# Fitting a minibinder to the S subunit of methylaspartate mutase

How can one small protein suit a surface that mixes acidic, basic and oily side chains with exposed loop backbone? This site on the S subunit of methylaspartate mutase poses that problem. Covering its nonpolar groups can be rewarding, but any polar group that loses its water needs a new partner.

Target sequence: MKVVTGVVGNDIHVVANRLIELSLNARGFEVFNLGVNTYLEEFFDAVVETGADILLISSLNGEAEGWSREIKLLKSKYKNLDNLVMMIGGNLVVGSADAETIIPKYKNYGFDLVFHQVDLNTGLDTLEEFLKERNK

Starting binder sequence: SMSPAELARRLKELLAAVDEVGGDQDKLIQLLKKAGVYAGLARSEFTPEEIEAFDLAGEATRKLVKNYREDAETFVEQAKEILRKMIAIAESR

Co-folded model of the target and the binder:
Amino acid sequence: MKVVTGVVGNDIHVVANRLIELSLNARGFEVFNLGVNTYLEEFFDAVVETGADILLISSLNGEAEGWSREIKLLKSKYKNLDNLVMMIGGNLVVGSADAETIIPKYKNYGFDLVFHQVDLNTGLDTLEEFLKERNK
Amino acid sequence: SMSPAELARRLKELLAAVDEVGGDQDKLIQLLKKAGVYAGLARSEFTPEEIEAFDLAGEATRKLVKNYREDAETFVEQAKEILRKMIAIAESR
Repeated sequence: MKVVTGVVGNDIHVVANRLIELSLNARGFEVFNLGVNTYLEEFFDAVVETGADILLISSLNGEAEGWSREIKLLKSKYKNLDNLVMMIGGNLVVGSADAETIIPKYKNYGFDLVFHQVDLNTGLDTLEEFLKERNK
Repeated sequence: SMSPAELARRLKELLAAVDEVGGDQDKLIQLLKKAGVYAGLARSEFTPEEIEAFDLAGEATRKLVKNYREDAETFVEQAKEILRKMIAIAESR
């Protein structure tokens, strides 16, 4: 399966970006890594160009909501993305925000999988379980 | 997948676009990210050694984004160098 990944917005967490790529490769995904400082149009353009099955957006600077509010509208401008699995992970808000409110909010923005301050391996294990259930 | 000849052709289009973009670092970064996507689509057509050279170009792009974002003149020249190296790999096939 093909994954497009990157760090959204004005976020330059290069180590986290590299660790995500390495972990996906180790699990057998074909990874197209856009790196850091990546904007939403770039993500969707790459998904179309590659035919990726999964979009994994990383946000570590606490500014994820500003970008995420517009993702549903922007996605609607592209065709043939109905089967795209959309995942966001990292440090999505600043401070001690309530996780019980974050997950439903981001799912309403259009993400199938939402991970706030969740270990990378746990998040990727959940992704693999989600993909198994979807292919049944 | 993308053939080495098709990759070279697309990379040359990106290299030519650098002059058109000028000193706009955000647009230059977008061109380099497209180059990485194209190389990924052609990856099955290359040897492990050639793939390693593409991976080094990807590392150079990440360093450029992190370290030279605000130096427009150096940024343009290094973006061109990255693209020229990738073109040379594609044309060696």

All structures and binding changes here are computed predictions, not measurements. The variants form a ranked series, in which each round makes one mutation in the best design so far and is compared with that design.

## Helices 2 and 3 across the site

Problem: What does R62Q, replacing arginine with glutamine in binder helix 3, do?

Solution: The calculation favors it, and it is carried forward. Binder R62 holds a positive charge close to target R18, whereas Q62 rests against target G35 and hydrogen-bonds to the backbone of V36. Relief of repulsion and the new hydrogen bond probably both help.

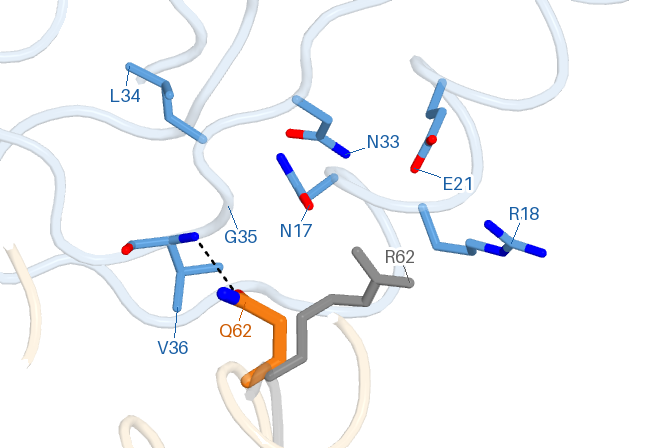
R62Q near target N17, R18, G35 and V36, with the old side chain gray, the new one orange and target residues blue. Only one of the repeated predictions is pictured each time, with dashes for its possible hydrogen bonds; only those that persist from model to model count as bonds in the text.

Problem: How does G40I, which gives a glycine in helix 2 a branched side chain, fare?

Solution: It is strongly disfavored, so G40 stays. The glycine only grazes target E30 and F32, and with isoleucine the binder cannot be placed reliably. A likely reason is that the helix passes too near this target strand to leave room for a bulky side chain.

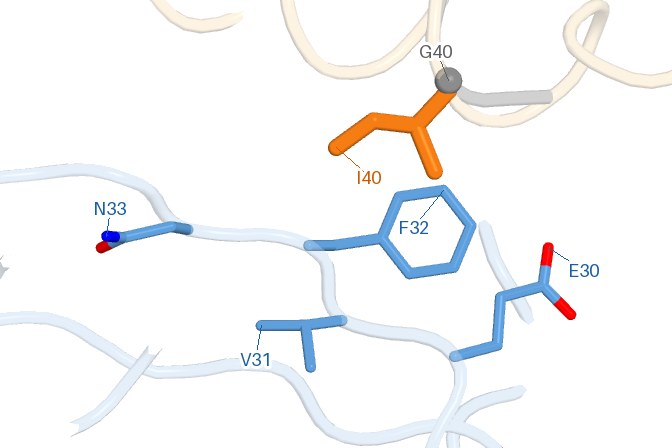
G40I overlaid on the earlier design's pose, beside target E30, V31, F32 and N33.

Problem: What follows from Q30R, which adds a positive charge to helix 2?

Solution: The calculation is indifferent, and Q30 is kept. Glutamine lies against target E42, and arginine keeps that contact while adding a salt bridge to it. The attraction may do little more than repay the cost of taking water from both charges.

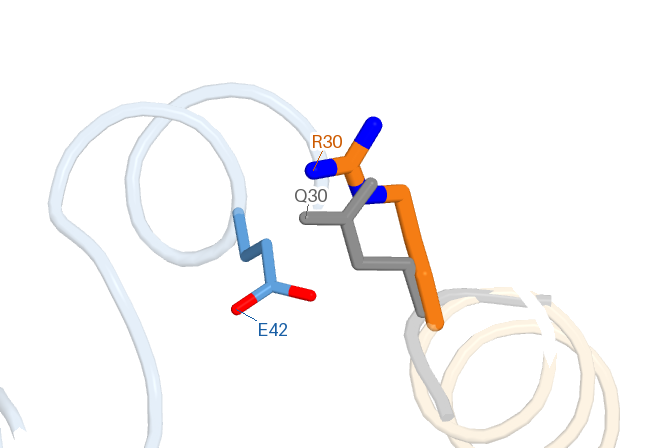
Q30R beside target E42.

## Helix 2 and the surface around target E49

Problem: How does shortening a nonpolar side chain in helix 2, through L41V, compare?

Solution: It comes out about level, so L41 remains. Leucine touches target F32 and T50, while valine touches E49 and T50. The position seems able to use either nonpolar shape, even without the contact to target F32.

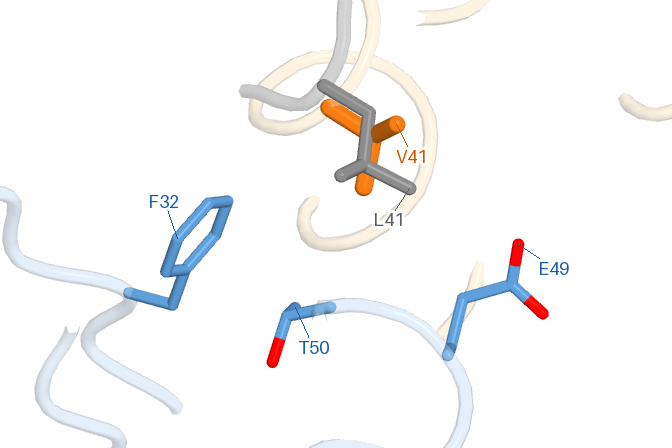
L41V with target F32, E49 and T50.

Problem: What happens when V37L lengthens a side chain one turn earlier in helix 2?

Solution: The mutation is disfavored, and V37 stays. Valine sits against target E49, whereas leucine reaches target F32, L34 and A46, and binder V65 gains a contact with target V36. These added contacts do not explain the setback, though the larger residue may shift how the helix sits.

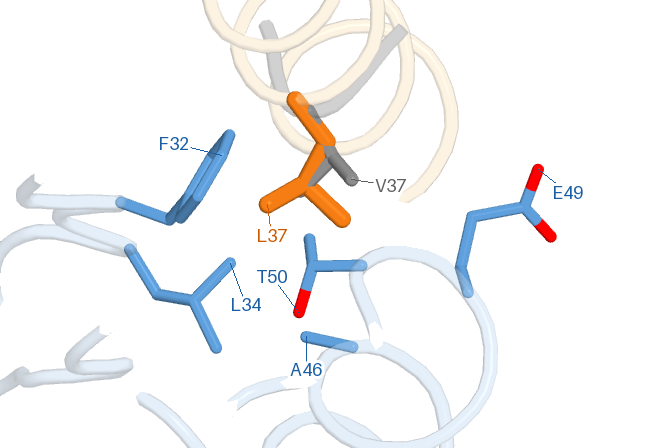
V37L among target F32, L34, A46, E49 and T50.

Problem: What is the effect of Y38F, which removes a hydroxyl group in helix 2?

Solution: It is neither favored nor disfavored, and Y38 is retained. Both rings lie against target E49, which suggests that the hydroxyl is dispensable. Binder V65 again picks up a contact with target V36, with no evident benefit.

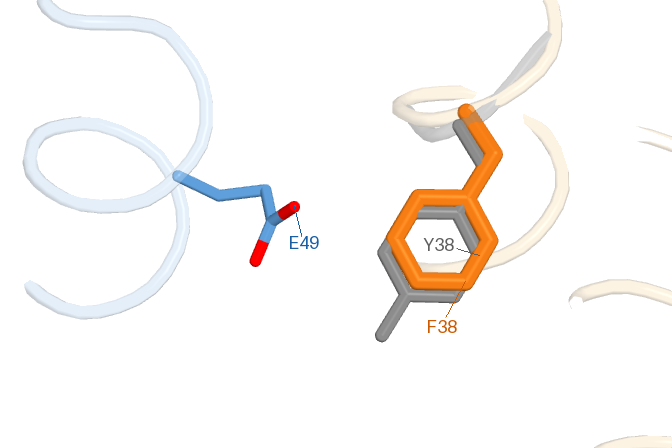
Y38F next to target E49.

Problem: How does the design respond to L41E, an acid in place of leucine in helix 2?

Solution: The calculation disfavors it heavily, and leucine stays. L41 covers target F32 and T50, but the glutamate variant has no dependable predicted pose. Since valine is tolerated, the likely trouble is a charge pressed against an aromatic ring and near the acidic target E49.

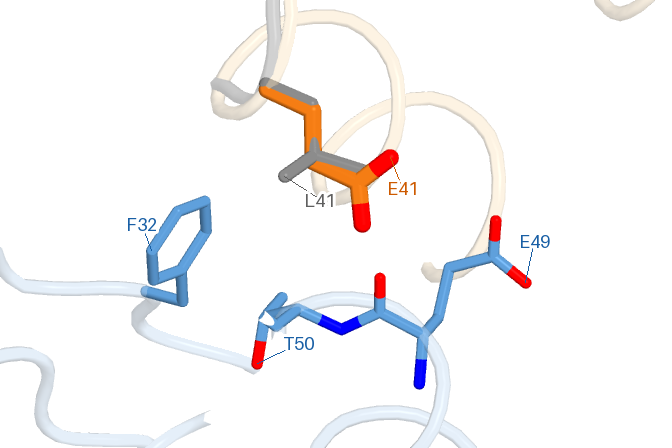
L41E overlaid on the earlier design's pose, with target F32, E49 and T50.

Problem: What does Y38R, exchanging a ring in helix 2 for a basic side chain, bring?

Solution: It is strongly disfavored and is dropped. Tyrosine leans on target E49, and although arginine could in principle pair with that acid, no convincing complex is predicted. Taken with Y38F, this suggests that ring packing matters more here than an opposite charge.

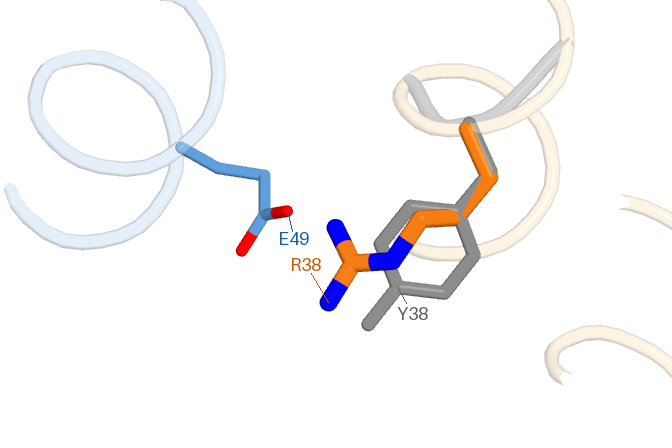
Y38R overlaid on the earlier design's pose, near target E49.

Problem: And what of V37R, which puts arginine at the neighboring position in helix 2?

Solution: This is disfavored by a wide margin, leaving V37 in place. Valine contacts target E49, while the arginine variant yields no trustworthy arrangement to inspect. With leucine also unfavorable, limited room is a plausible explanation, perhaps compounded by burial of a charge.

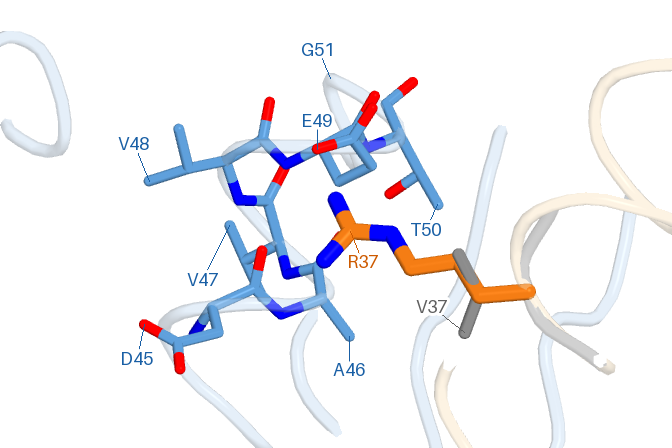
V37R overlaid on the earlier design's pose, near target D45, A46, E49 and T50.

## Helix 3 and the binder's loops

Problem: How does K66V, which trades lysine for a short nonpolar residue in helix 3, fare?

Solution: It is favored and joins R62Q in the best design so far. Lysine lies against target V14, whereas valine only brushes target I12 and V14, so added packing does not account for the gain. Removing a charge from beside these oily residues may be what helps.

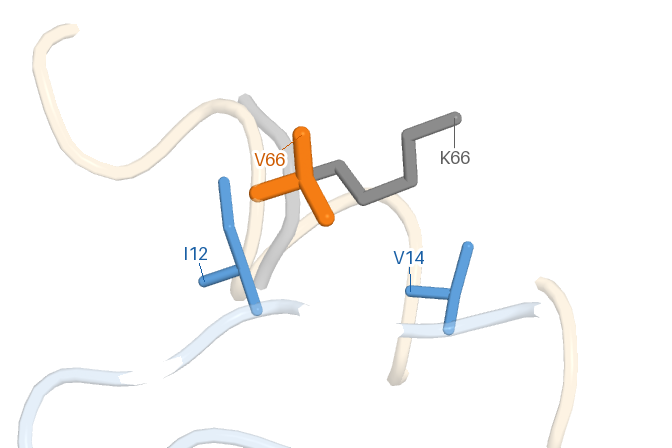
K66V with target I12 and V14.

Problem: What happens with Y68K, in the binder loop after helix 3?

Solution: The calculation favors it, and it is carried forward with R62Q/K66V. Tyrosine has no lasting contact with the target, but lysine hydrogen-bonds to target N37, and binder V37 regains its contact with target E49. A flexible hydrogen-bond donor plausibly suits this polar part of the target loop.

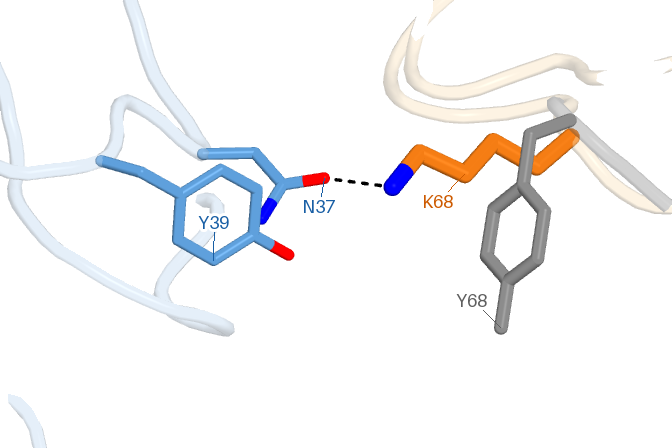
Y68K near target N37 and Y39.

Problem: What does neutralizing an acid in helix 3, through E59Q, change?

Solution: The calculation shows no real preference, so E59 stays. Its salt bridge with target R18 in the starting design has by now faded to a glancing touch. Glutamine makes no steady target contact, and binder Q62 loses a hydrogen bond it has acquired to target N17. Neither interaction appears decisive.

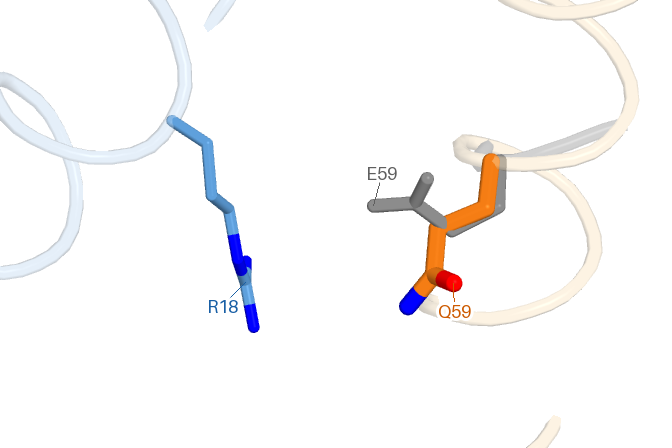
E59Q beside target R18.

Problem: How does the reverse exchange, Q62E, play out further along helix 3?

Solution: The two designs are about even, and Q62 is kept. Glutamine hydrogen-bonds to target N17 and the V36 backbone and touches G35. Glutamate instead meets target V14 and forms a salt bridge with R18, so one set of polar interactions seems to substitute for the other.

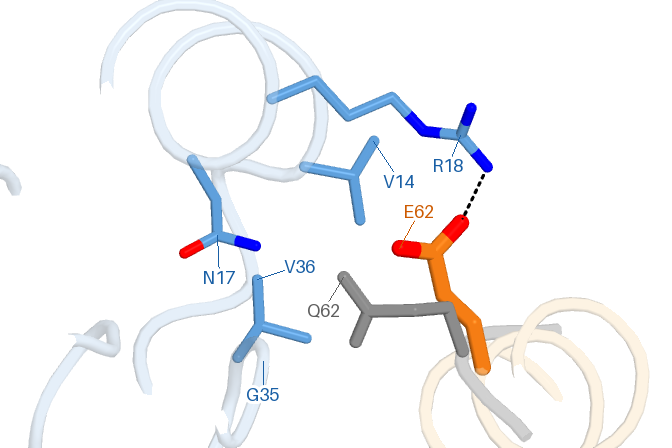
Q62E among target V14, N17, R18, G35 and V36.

Problem: What comes of T47S, which removes a methyl group in the loop between helices 2 and 3?

Solution: It is neutral in the calculation and is not adopted. Neither threonine nor serine has a persistent contact with the target, consistent with a mild change away from the interface.

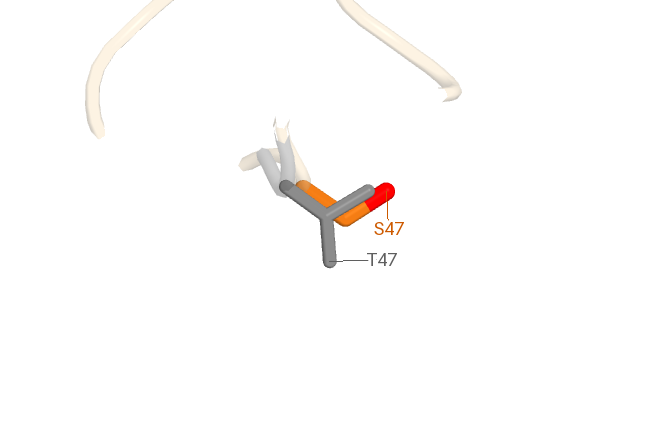
T47S, with no target residue close enough to be drawn.

Problem: What does Q62L, a nonpolar replacement in helix 3, do?

Solution: It is disfavored, and glutamine remains. Leucine touches target V14 but gives up the hydrogen bonds to N17 and V36 and the contact with G35, while binder V65 loses touch with target N37. Across the residues tried, position 62 appears to prefer a polar group that does not repel target R18.

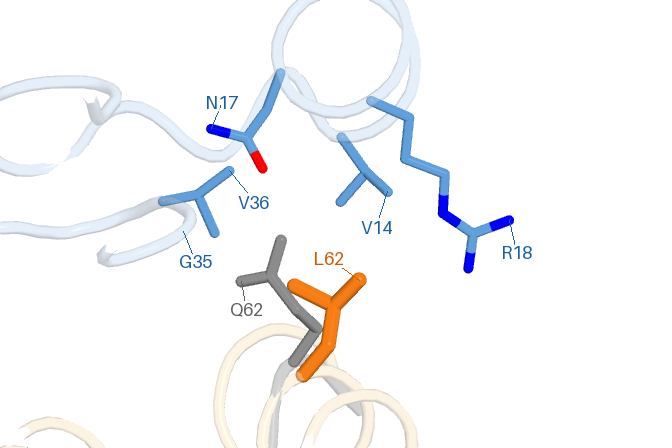
Q62L among target V14, N17, R18, G35 and V36.

Problem: How does V65W, which places a large aromatic ring in helix 3, compare?

Solution: The calculation strongly disfavors it, so V65 stays. Valine fits against target V36 and N37, and tryptophan keeps both while reaching I12. However, the hydrogen bonds from binder Q62 to target N17 and from binder K68 to target N37 disappear. The bulk probably disturbs the fit of its neighbors.

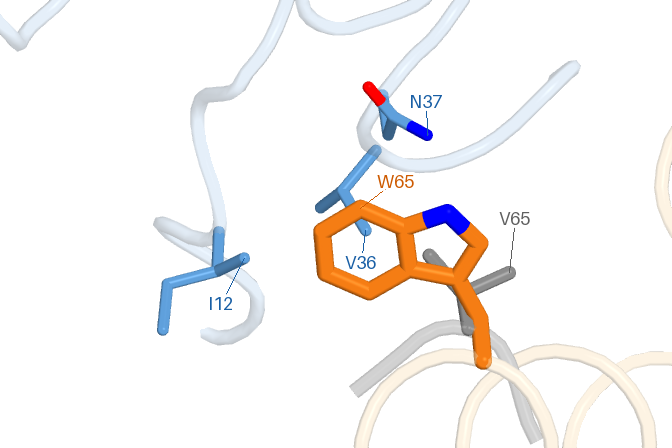
V65W with target I12, V36 and N37.

## Polar side chains on helices 2 and 3

Problem: What is the effect of Y38H, a smaller and more polar ring in helix 2?

Solution: It is neither favored nor disfavored, and tyrosine is kept. Histidine replaces packing against target E49 with a hydrogen bond to it. Tyrosine, phenylalanine and histidine all serve where arginine does not, pointing to the ring as the useful feature.

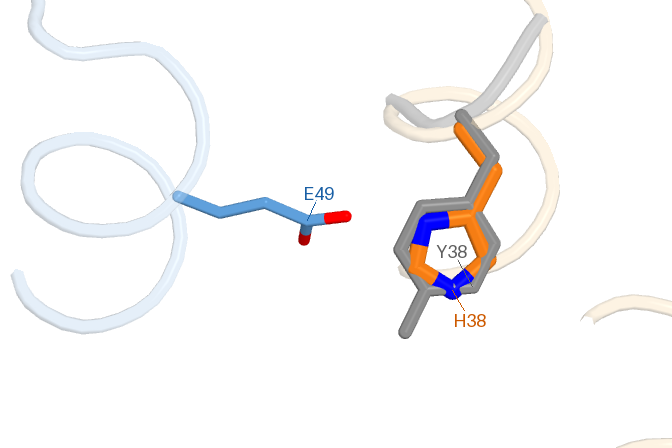
Y38H next to target E49.

Problem: What follows when E59D shortens an acidic side chain in helix 3?

Solution: The outcome is essentially unchanged, so E59 remains. Both acids only skim target R18. Together with E59Q, this suggests that neither length nor charge matters much here in the current design.

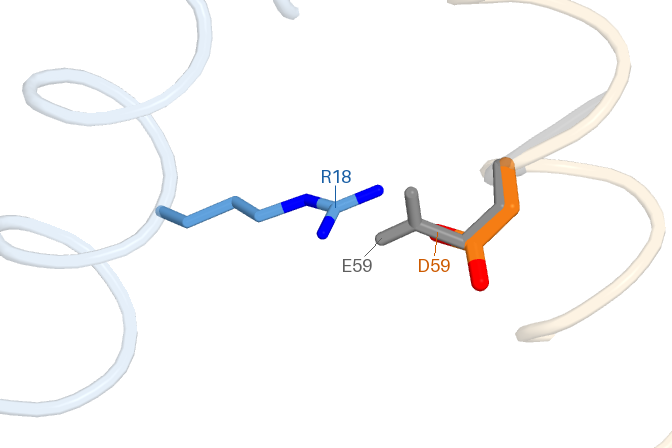
E59D beside target R18.

Problem: How does K33Y, exchanging lysine for tyrosine in helix 2, fare?

Solution: It is heavily disfavored, and K33 stays. Lysine hydrogen-bonds to the backbone of target L34, V36 and N37 and to T38, while lying against L34. With tyrosine, the prediction settles on no reliable pose. A compact ammonium group can donate hydrogen bonds in several directions, an arrangement that a rigid phenol probably cannot reproduce.

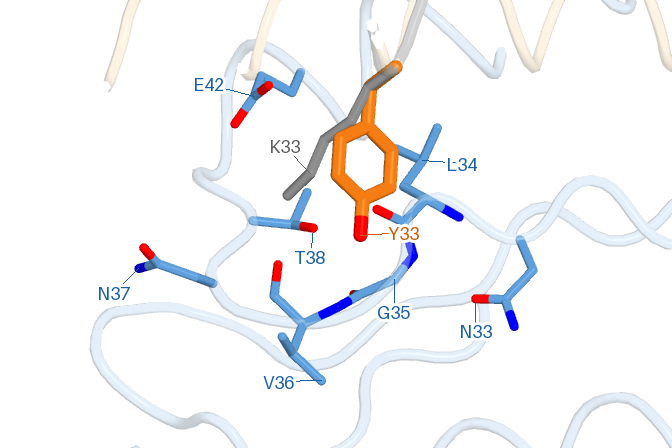
K33Y overlaid on the earlier design's pose, near target L34, G35, V36, N37 and T38.

## The whole interface

The best design overall carries R62Q/K66V/Y68K. The calculation favors it by a large margin over the start, and its interface is predicted with confidence.

Final binder sequence: SMSPAELARRLKELLAAVDEVGGDQDKLIQLLKKAGVYAGLARSEFTPEEIEAFDLAGEATQKLVVNKREDAETFVEQAKEILRKMIAIAESR

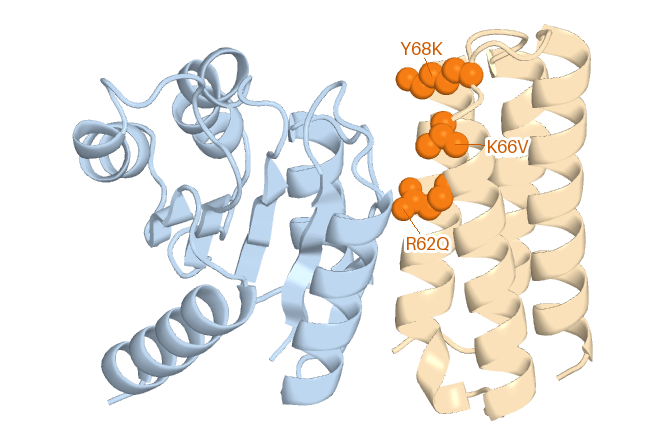
The final complex, with the target pale blue, the binder pale orange and the side chains of R62Q/K66V/Y68K as orange spheres.

The predictions favor a binder that offers hydrogen bonds to the target loop from L34 to T38. Binder K33 appears central, supported by lysine at 68 and glutamine at 62. Glutamate does about as well at 62, pairing with target R18, while arginine and leucine do less well. Nearby, valine is preferred to tryptophan at binder position 65 and to lysine at 66.

Along binder helix 2, the predictions favor glycine at 40, a compact valine at 37, an aromatic ring at 38 and a nonpolar residue at 41, facing the surface around target F32, E49 and T50. Binder R10 forms a salt bridge with target E49, though its importance is untested, and binder positions 30, 47 and 59 tolerate the changes tried.

For predicted binding, the things to avoid are extra bulk at binder positions 37, 40 and 65, arginine at 37 or 38, an acid at 41, a positive charge beside target R18, and trading away the hydrogen bonds of binder K33.